# Reading an antibody interface with HPr

HPr is the small phosphocarrier protein of the bacterial phosphotransferase system. The site considered here is a largely hydrophobic patch on its helices, together with the loops beside it.

Target sequence: MVEKVLTVNLPQGLAARPAAEFVKRASSFSSQIRIGKNGHFVDAKSVLGVMSMAIARGESVTLQAEGSDAERAVETLAELLSRDTFE

Starting antibody Fv: VH: QVQLVQSGAEVKKPGSSVKVSCKASGYTFTSSIISWVRQAPGQGLEYLGIIFPFNGNTNYNEKFKGRVTITADKSTSTAYMELSSLRSEDTAVYYCARRNEVDDDGDFGMDVWGQGTMVTVSS VL: DVVMTQSPLSLPVTLGQPASISCRSSQSLDDPYVFMQLYWFQQRPGQSPRRLIYKISNRASGVPDRFSGSGSGTDFTLKISRVEAEDVGVYYCMQSNGLTSTFGQGTKLEIK

A model of the two together, with the target as the first chain:
């Protein structure tokens, strides 16, 4: 299991559109991926799950991944959440 | 047919609480978001908050935080909104509204509405 | 907080004539740092609101093509190309990011 803690810098955090983009990217990896806040985790490949966390800009989150591409998945998703816009 | 059916009208005294139910049918209850909106007589629409039925997580309009509680019962496909410490200003029609799953275009609009529940707060 | 301001608040219209309703947001909805969507709802007398337009310009299912939405930035418009008697009611714009939502004050459309 690969794990990384980071601060979300997206202006609206993971509201609906940023959550959809995040989930789209997470779904491109074969690993099982979770995102957590305050000890509570959801499937990073579920838009409703990610939205339900109400993750805001400036909040600390934990990414966890298990699988053959887990390190690449965590690195890619952490970089995405650290941006101040989606490209 | 997607449908949201709300509980009947209520008359309440100031200082009491009200709990309005919203029963969903015709779709998978846990695959959507339920929003609550109110409308005072002759006034516009005011957003109260949302619930994600699959895990019970909520997000409230800050104006109502501390007085509003939104819950869901997955076994009955029913959402509830409870408003406490009622005042005459809380007299309104209370609506539940569903938002379908987020689509590729990120549609977050309230596509199905309940019939509304009139709550009258009077001494 | 995003404030949505509608004009006019009252709109008397002759049957068969066009109608136009303006909605202005306090923040740009096109800003790459702001991921918000713009909606229009119709509330006929004595009824629940119904969705007309989502994401600025897309008509909801069952909405006649005489309704159209447009706009960008802070300025948005709902147009009815030919008003019919069934169009009487109050029209609301709304912005939402999926977690929070704010409505305009409403525009009451009446047949004169």
């Amino acid at each position: 299991m690969v794990e990384k803690v980071l601060t979300v810098n997206l202006p609206q955090g993971l509201a609906a559109r940023p959550a959809a983009e995040f989930v789209k990217r997470a779904s491109s990896f074969s690993s099982q991926i979770r995102i957590g806040k305050n000890g509570h985790f959801v499937d990073a490949k579920s838009v409703l799950g990610v939205m339900s966390m109400a993750i805001a800009r400036g909040e600390s989150v934990t990414l966890q991944a298990e699988g053959s591409d887990a390190e690449r998945a965590v690195e890619t998703l952490a970089e995405l959440l650290s941006r101040d816009t989606f490209e | 047919q997607v449908q949201l059916v709300q509980s009947g009208a209520e008359v309440k005294k100031p200082g009491s609480s009200v709990k309005v139910s919203c029963k969903a049918s015709g779709y998978t209850f846990t695959s959507s978001i339920i929003s609550w909106v109110r409308q005072a007589p002759g006034q516009g629409l005011e957003y109260l908050g949302i619930i994600f039925p699959f895990n019970g997580n909520t997000n409230y309009n800050e104006k109502f935080k501390g007085r509003v509680t939104i819950t869901a019962d997955k076994s009955t496909s029913t959402a509830y909104m409870e408003l406490s410490s009622l005042r005459s200003e809380d007299t309104a029609v209370y609506y539940c509204a569903r938002r379908n799953e987020v689509d590729d275009d990120g549609d977050f609009g309230m596509d199905v509405w309940g019939q509304g529940t009139m709550v009258t707060v009077s001494s | 907080d995003v404030v949505m301001t509608q004009s006019p608040l009252s709109l008397p219209v002759t049957l068969g004539q066009p109608a136009s309703i303006s909605c202005r947001s306090s923040q740009s909805l096109d800003d790459p740092y702001v991921f918000m969507q713009l909606y229009w709802f119709q509330q006929r007398p004595g009824q629940s609101p119904r969705r007309l337009i989502y994401k600025i310009s897309n008509r909801a299912s069952g909405v006649p093509d005489r309704f159209s939405g447009s706009g960008s930035g802070t300025d948005f418009t709902l147009k009815i190309s030919r008003v019919e008697a069934e169009d009487v009611g109050v029209y609301y714009c709304m912005q939402s990011n999926g977690l929070t939502s704010t409505f305009g004050q409403g525009t009451k459309l009446e047949i004169k």

The structures and binding effects described here are all predictions, and none has been measured. Residues are numbered sequentially along each chain, without an antibody numbering scheme.

At the start, the heavy chain gathers around target L48, M51 and S52, while the light chain covers the stretch from target P11 to P18 and reaches D84 and T85. Each mutant is compared with the parent sequence, meaning the best design so far.

## The light-chain CDR1 loop and the heavy-chain loops

Should we expect the light-chain swap F35V to boost binding? No, expect essentially no change. The phenylalanine lies against target R17 and P18, and the smaller valine keeps R17 while letting go of P18. This suggests that a full aromatic ring is dispensable here, at least in this setting. The parent sequence stays.

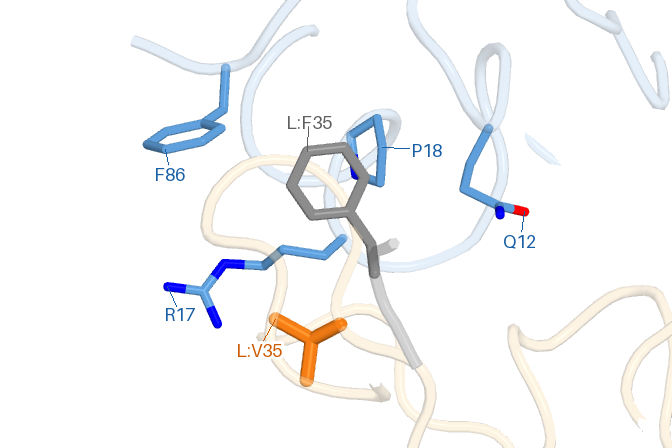
Light-chain F35V, with the old side chain in gray, the new one in orange, and target Q12, R17, P18 and F86 in blue. Here and below, any dashes link polar atoms that lie close in one sampled model; the text goes by what most predictions agree on, which may be fewer bonds.

Is the effect of heavy-chain F52T with light-chain F35L and L99V on affinity positive, negative or null? Strongly negative, as predicted. In the parent sequence, heavy-chain F52 covers target L48, M51 and S52, light-chain L99 meets target A15, M51 and A54, and light-chain F35 rests on target R17 and P18.

The mutant cannot be placed reliably on HPr, so there are no new contacts to read. Shrinking both hydrophobic side chains around target M51 plausibly hollows out the interface, but no single swap can be blamed. None is kept.

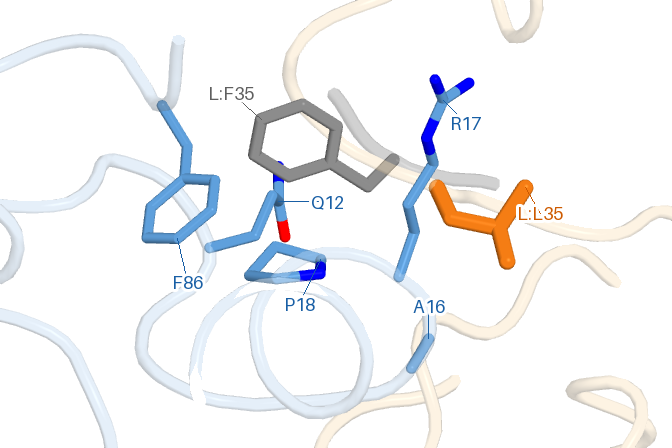
Light-chain F35L beside target Q12, A16, R17, P18 and F86.

What is your best estimate: does heavy-chain D105Y with light-chain F35Y and N58D strengthen, weaken or preserve binding? Strengthens, by this estimate. Heavy-chain D105 has no lasting contact with HPr, whereas the tyrosine reaches target A20. Light-chain Y35 keeps target R17 but leaves P18, and light-chain position 58 has no steady partner before or after.

Replacing an unengaged charge with a ring that can cover helix surface is an appealing explanation, though the swaps are not tested separately. All three enter the parent sequence.

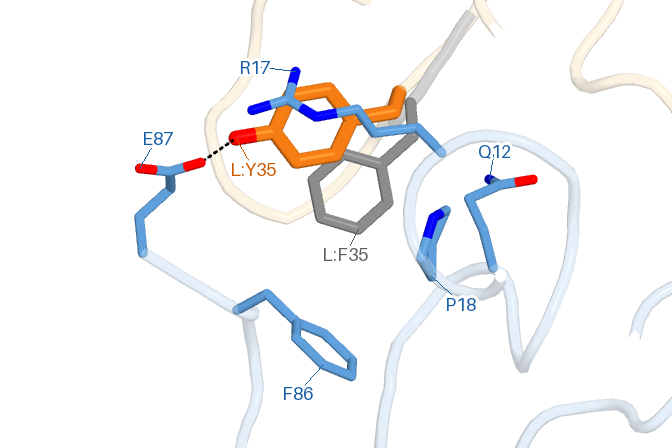
Light-chain F35Y among target Q12, R17, P18, F86 and E87.

Should we expect light-chain Y33W to improve binding? No, the prediction is about level. The tyrosine sits against target P11, D84 and T85, while the tryptophan meets target E21, L80 and F86 instead. The larger ring seems to trade one patch for another of similar value, and the tyrosine is retained.

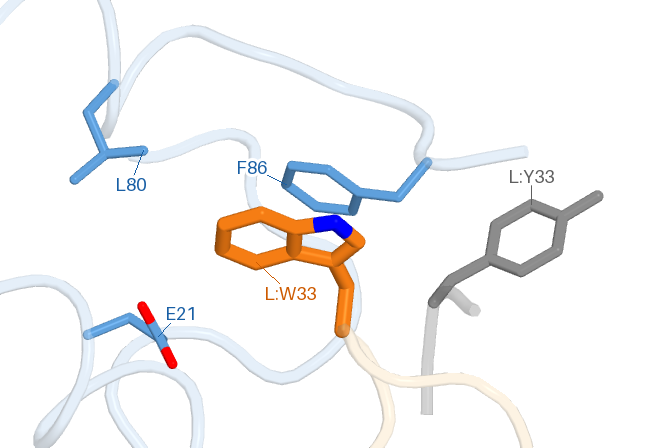
Light-chain Y33W with target E21, L80 and F86, the old binder overlaid on the new pose.

Is the effect of heavy-chain F54I with light-chain Y33D and Y35V positive, negative or null? Negative for predicted affinity. Heavy-chain F54 lies across target L48, G49 and S52, where isoleucine finds no steady hold. Light-chain D33 exchanges the tyrosine's packing for a backbone hydrogen bond with target Q12, and light-chain V35 touches target R17 and P18.

Elsewhere, heavy-chain N59 leaves target A54, and light-chain N97 and L99 stop packing against target A15. Since valine is tolerated at light-chain position 35 in the starting design, suspicion falls more on the other two lost rings. The mutant is set aside.

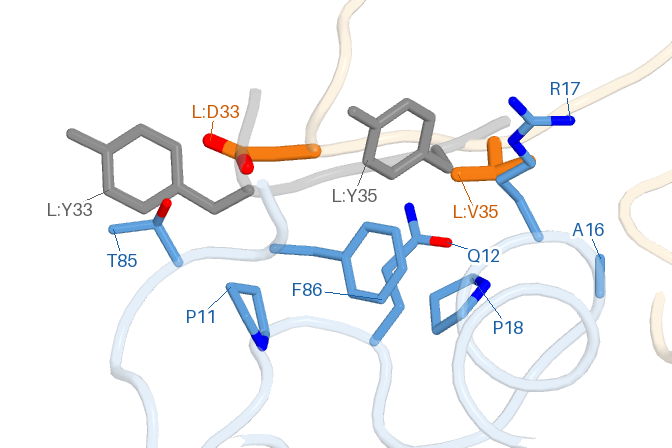
Light-chain Y35V and Y33D near target P11, Q12, R17, P18 and T85.

Would you estimate that heavy-chain N59R and Y105F with light-chain Y35A strengthen, weaken or preserve binding? They weaken it, by this estimate. Heavy-chain N59 rests against target A54, which the long, charged arginine only grazes. Heavy-chain F105 keeps target A20 and adds R17, while light-chain A35 keeps target R17 and adds P18.

Meanwhile, heavy-chain N57 loses a hydrogen bond to target S52, and light-chain Y33 loses target D84. These indirect losses may outweigh the added packing, although the responsible swap is unclear. The parent sequence is unchanged.

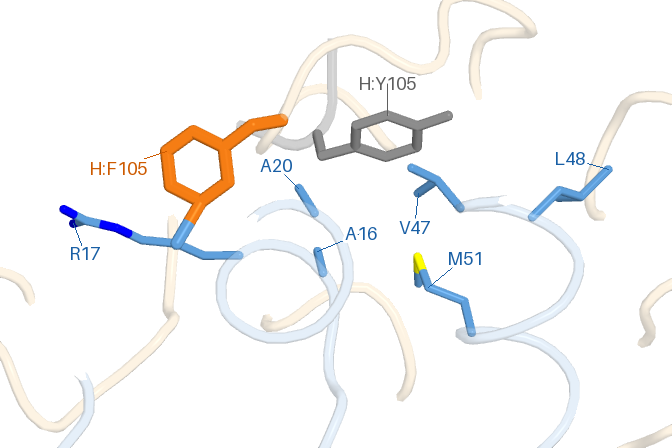
Heavy-chain Y105F with target A16, R17, A20, V47, L48 and M51.

## Heavy-chain CDR1 and target L48

Is heavy-chain S32N likely to boost binding? No, expect much the same affinity. The serine has no stable contact, and the slightly longer asparagine just brushes target L48. A polar amide at the edge of a leucine probably buries too little to matter, so the serine stays.

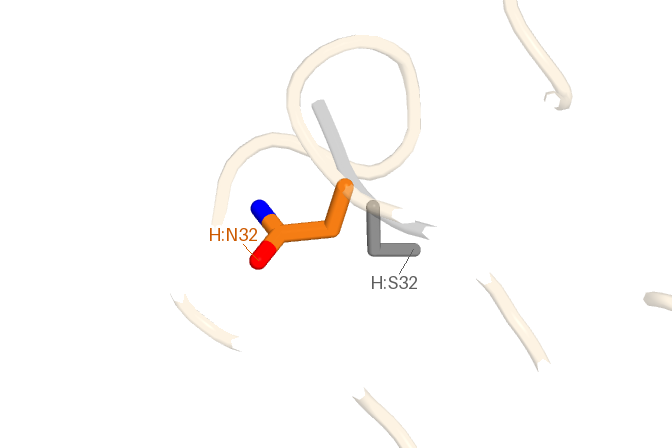
Heavy-chain S32N, with no target residue close enough to draw.

Is the effect of heavy-chain I33Y on affinity positive, negative or null? Negative, and the predicted drop is large. The isoleucine fits against target L48, but with tyrosine no dependable bound arrangement emerges. A likely reading is that this space suits a compact aliphatic group and cannot accommodate a long ring with a polar tip. The isoleucine is kept.

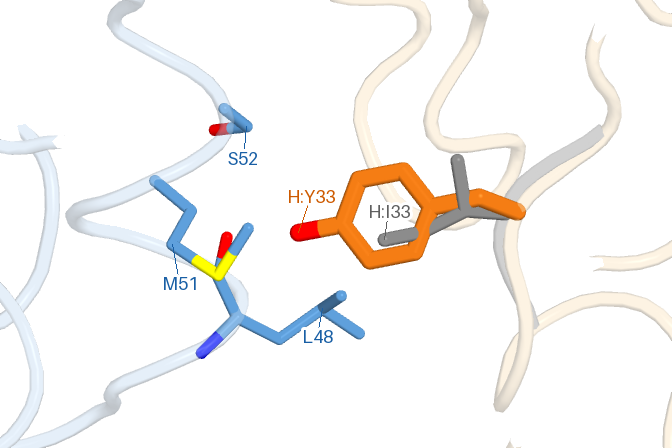
Heavy-chain I33Y laid onto the earlier design's pose, beside target L48, M51 and S52.

## Around the rim

Does light-chain P32S, at your best guess, strengthen, weaken or preserve binding? Strengthens, according to the prediction. Proline and serine both merely skim target T85, so the local contacts do not explain the gain. Farther away, heavy-chain F108 now settles against target L48. Removing proline's backbone constraint may let the loop, and with it the antibody, seat differently. The swap joins the parent sequence.

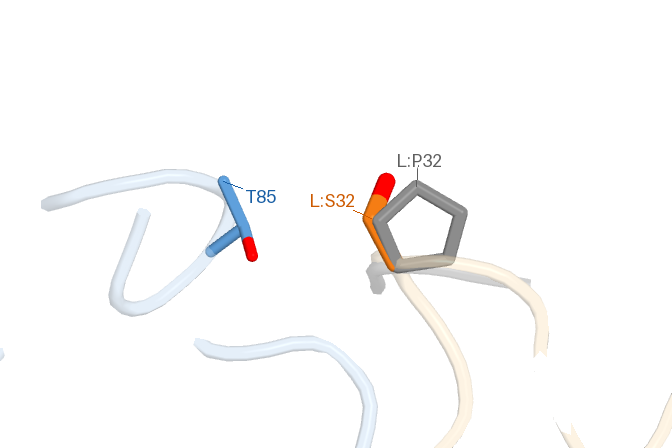
Light-chain P32S next to target T85.

Should we expect a boost in binding from heavy-chain D107Y? No, expect no real change. Neither aspartate nor tyrosine engages HPr steadily from this position. An extra ring in heavy-chain CDR3 apparently offers little when it has no surface to cover, and the swap is not carried forward.

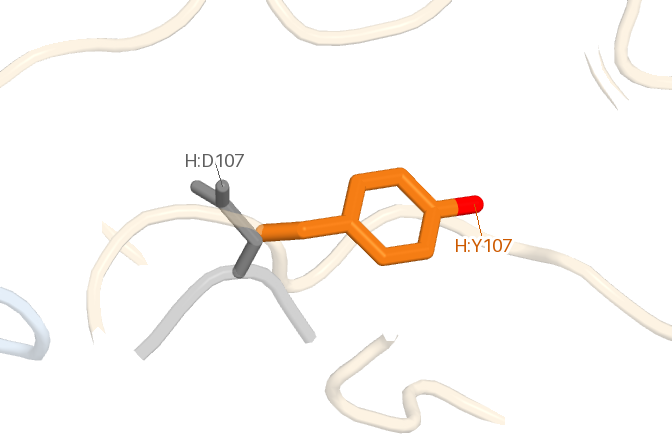
Heavy-chain D107Y, with no target residue near enough to be shown.

Is the effect of heavy-chain N59Y positive, negative or null? Negative, in terms of computed affinity. Tyrosine touches target A54 just as asparagine does, but heavy-chain N57 loses a hydrogen bond to target S52, and light-chain L99 comes away from target M51.

The same hydrogen bond disappears in the mutant carrying heavy-chain N59R, which suggests that bulk at this position disturbs its neighbours. The asparagine remains.

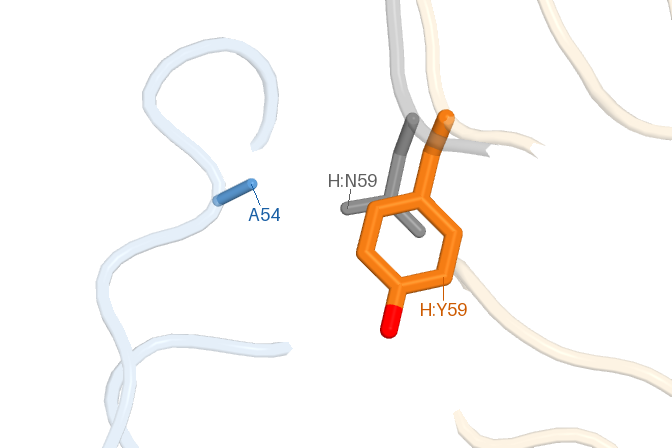
Heavy-chain N59Y beside target A54.

## The light chain along target P11 to P18

What would you estimate for light-chain N97D: stronger, weaker or preserved binding? Stronger, by this estimate. Both residues lie against target A15 and form a backbone-to-backbone hydrogen bond with target A16, but aspartate gives up the asparagine's hydrogen bond to target Q12.

Target Q12 instead meets light-chain V34 and makes a backbone hydrogen bond with light-chain Y35, which sheds a contact it has by now regained with target P18. The benefit may come from handing the glutamine over to light-chain CDR1, since the new charge shows no salt bridge. This mutant becomes the parent sequence.

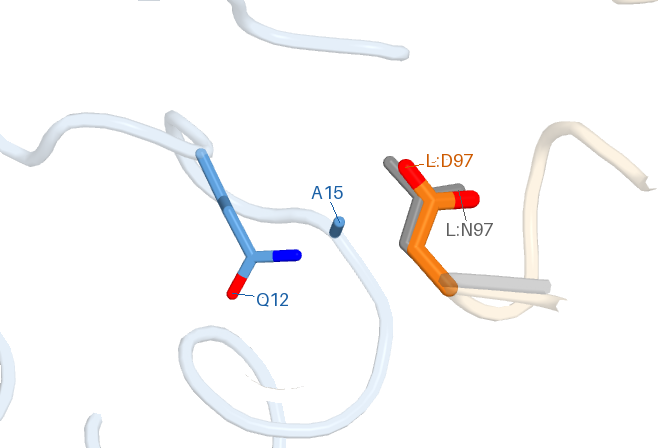
Light-chain N97D with target Q12 and A15.

Should we expect heavy-chain N57K with light-chain V34G and D97N to boost binding? No, expect a steep decline. Heavy-chain N57 hydrogen-bonds to the backbone and side chain of target S52, whereas lysine only leans on it. Light-chain G34 loses the valine's packing with target Q12 and scarcely reaches target R17. Light-chain N97 retains the contacts with target A15 and A16.

Heavy-chain F108 also shifts from target L48 to A16, and light-chain Y35 exchanges its hydrogen bond with target Q12 and its R17 contact for packing on Q12 and P18. Lost hydrogen bonds and the reversal of a favourable swap could both contribute, but their shares are unknown. All three swaps are dropped.

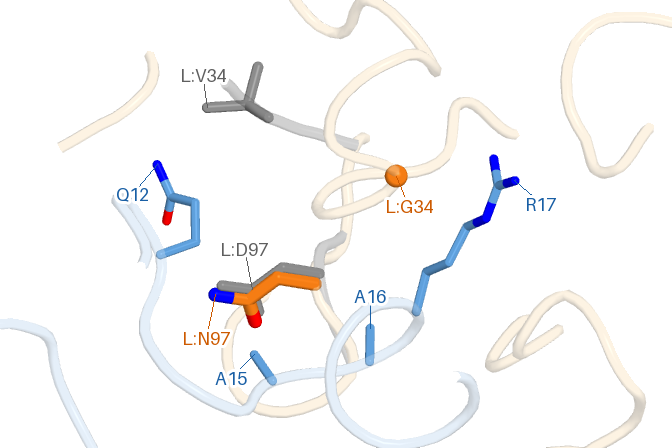
Light-chain D97N and V34G near target Q12, A15, A16 and R17.

Is the effect of light-chain Q37N on affinity positive, negative or null? Close to null, as modelled. Neither amide holds a steady contact with HPr, so shortening the side chain presumably removes nothing the interface uses. The parent sequence keeps its glutamine.

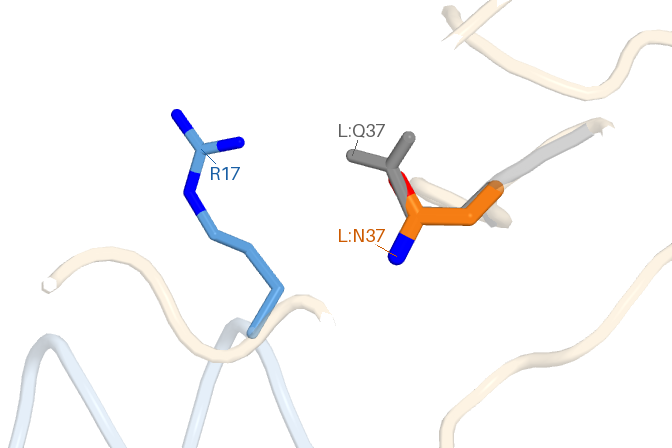
Light-chain Q37N with target R17.

By your best estimate, does light-chain Y33N strengthen, weaken or preserve binding? It weakens it greatly, by this estimate. The tyrosine spans target P11 and T85, while asparagine reaches only P11. Light-chain V34 also loses target Q12, and heavy-chain F108 moves off target V47 and L48 onto A16.

Given that tryptophan is tolerated here and aspartate appears in a mutant predicted to be weaker, a large ring may help brace the whole binding arrangement. The tyrosine stays.

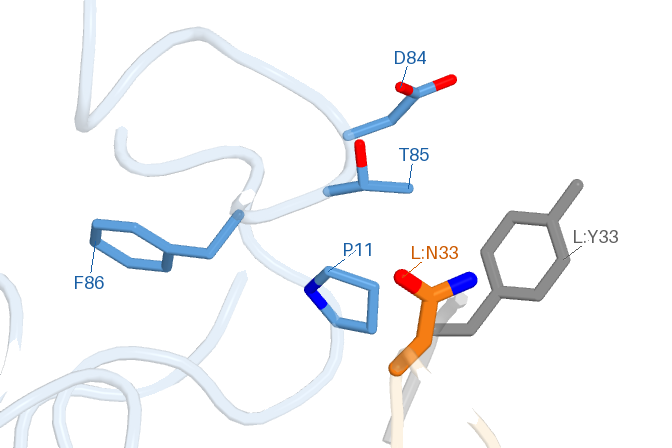
Light-chain Y33N among target P11, D84, T85 and F86.

## The interface as a whole

The best design carries heavy-chain D105Y and light-chain P32S, F35Y, N58D and N97D. It is predicted to bind far better than the starting antibody, and its interface is modelled with confidence.

Final sequence: VH: QVQLVQSGAEVKKPGSSVKVSCKASGYTFTSSIISWVRQAPGQGLEYLGIIFPFNGNTNYNEKFKGRVTITADKSTSTAYMELSSLRSEDTAVYYCARRNEVDDYGDFGMDVWGQGTMVTVSS VL: DVVMTQSPLSLPVTLGQPASISCRSSQSLDDSYVYMQLYWFQQRPGQSPRRLIYKISDRASGVPDRFSGSGSGTDFTLKISRVEAEDVGVYYCMQSDGLTSTFGQGTKLEIK

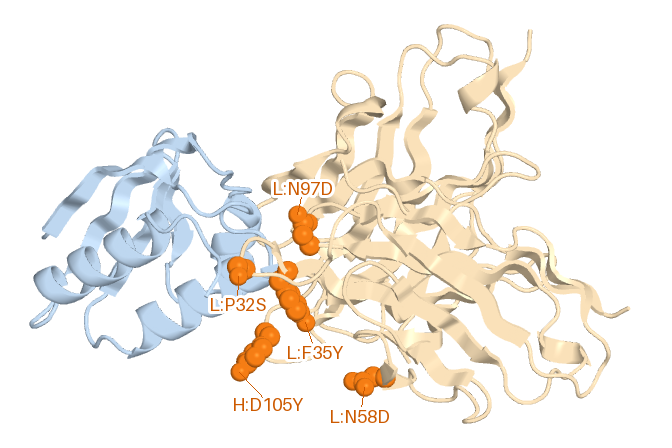
The whole final complex, with HPr in pale blue, the antibody in pale orange and the side chains that differ from the start as orange spheres.

So what does HPr want from a binder? The predictions favour close hydrophobic cover over target L48 and M51, supplied by a compact heavy-chain I33, aromatic heavy-chain F52, F54 and F108, and aliphatic light-chain L99. Of these, only I33 is swapped on its own. Beside them, the small amides of heavy-chain N55 and N57 hydrogen-bond to target S52.

Along the target's loops, the predictions favour a large aromatic at light-chain position 33, aspartate at 97, and serine at 32, whose backbone bonds to that of target F86 in the final design. Light-chain V34 and Y35 hold target Q12, although position 35 appears more forgiving. Heavy-chain Y105 ends up against target R17, but its individual worth is untested.

The predictions argue against tyrosine's bulk at heavy-chain positions 33 and 59, and against a small polar residue at light-chain position 33. Less directly, they discourage trimming the central hydrophobic side chains or putting lysine at heavy-chain position 57. Swaps that neither engage the target nor rearrange other contacts are expected to change little.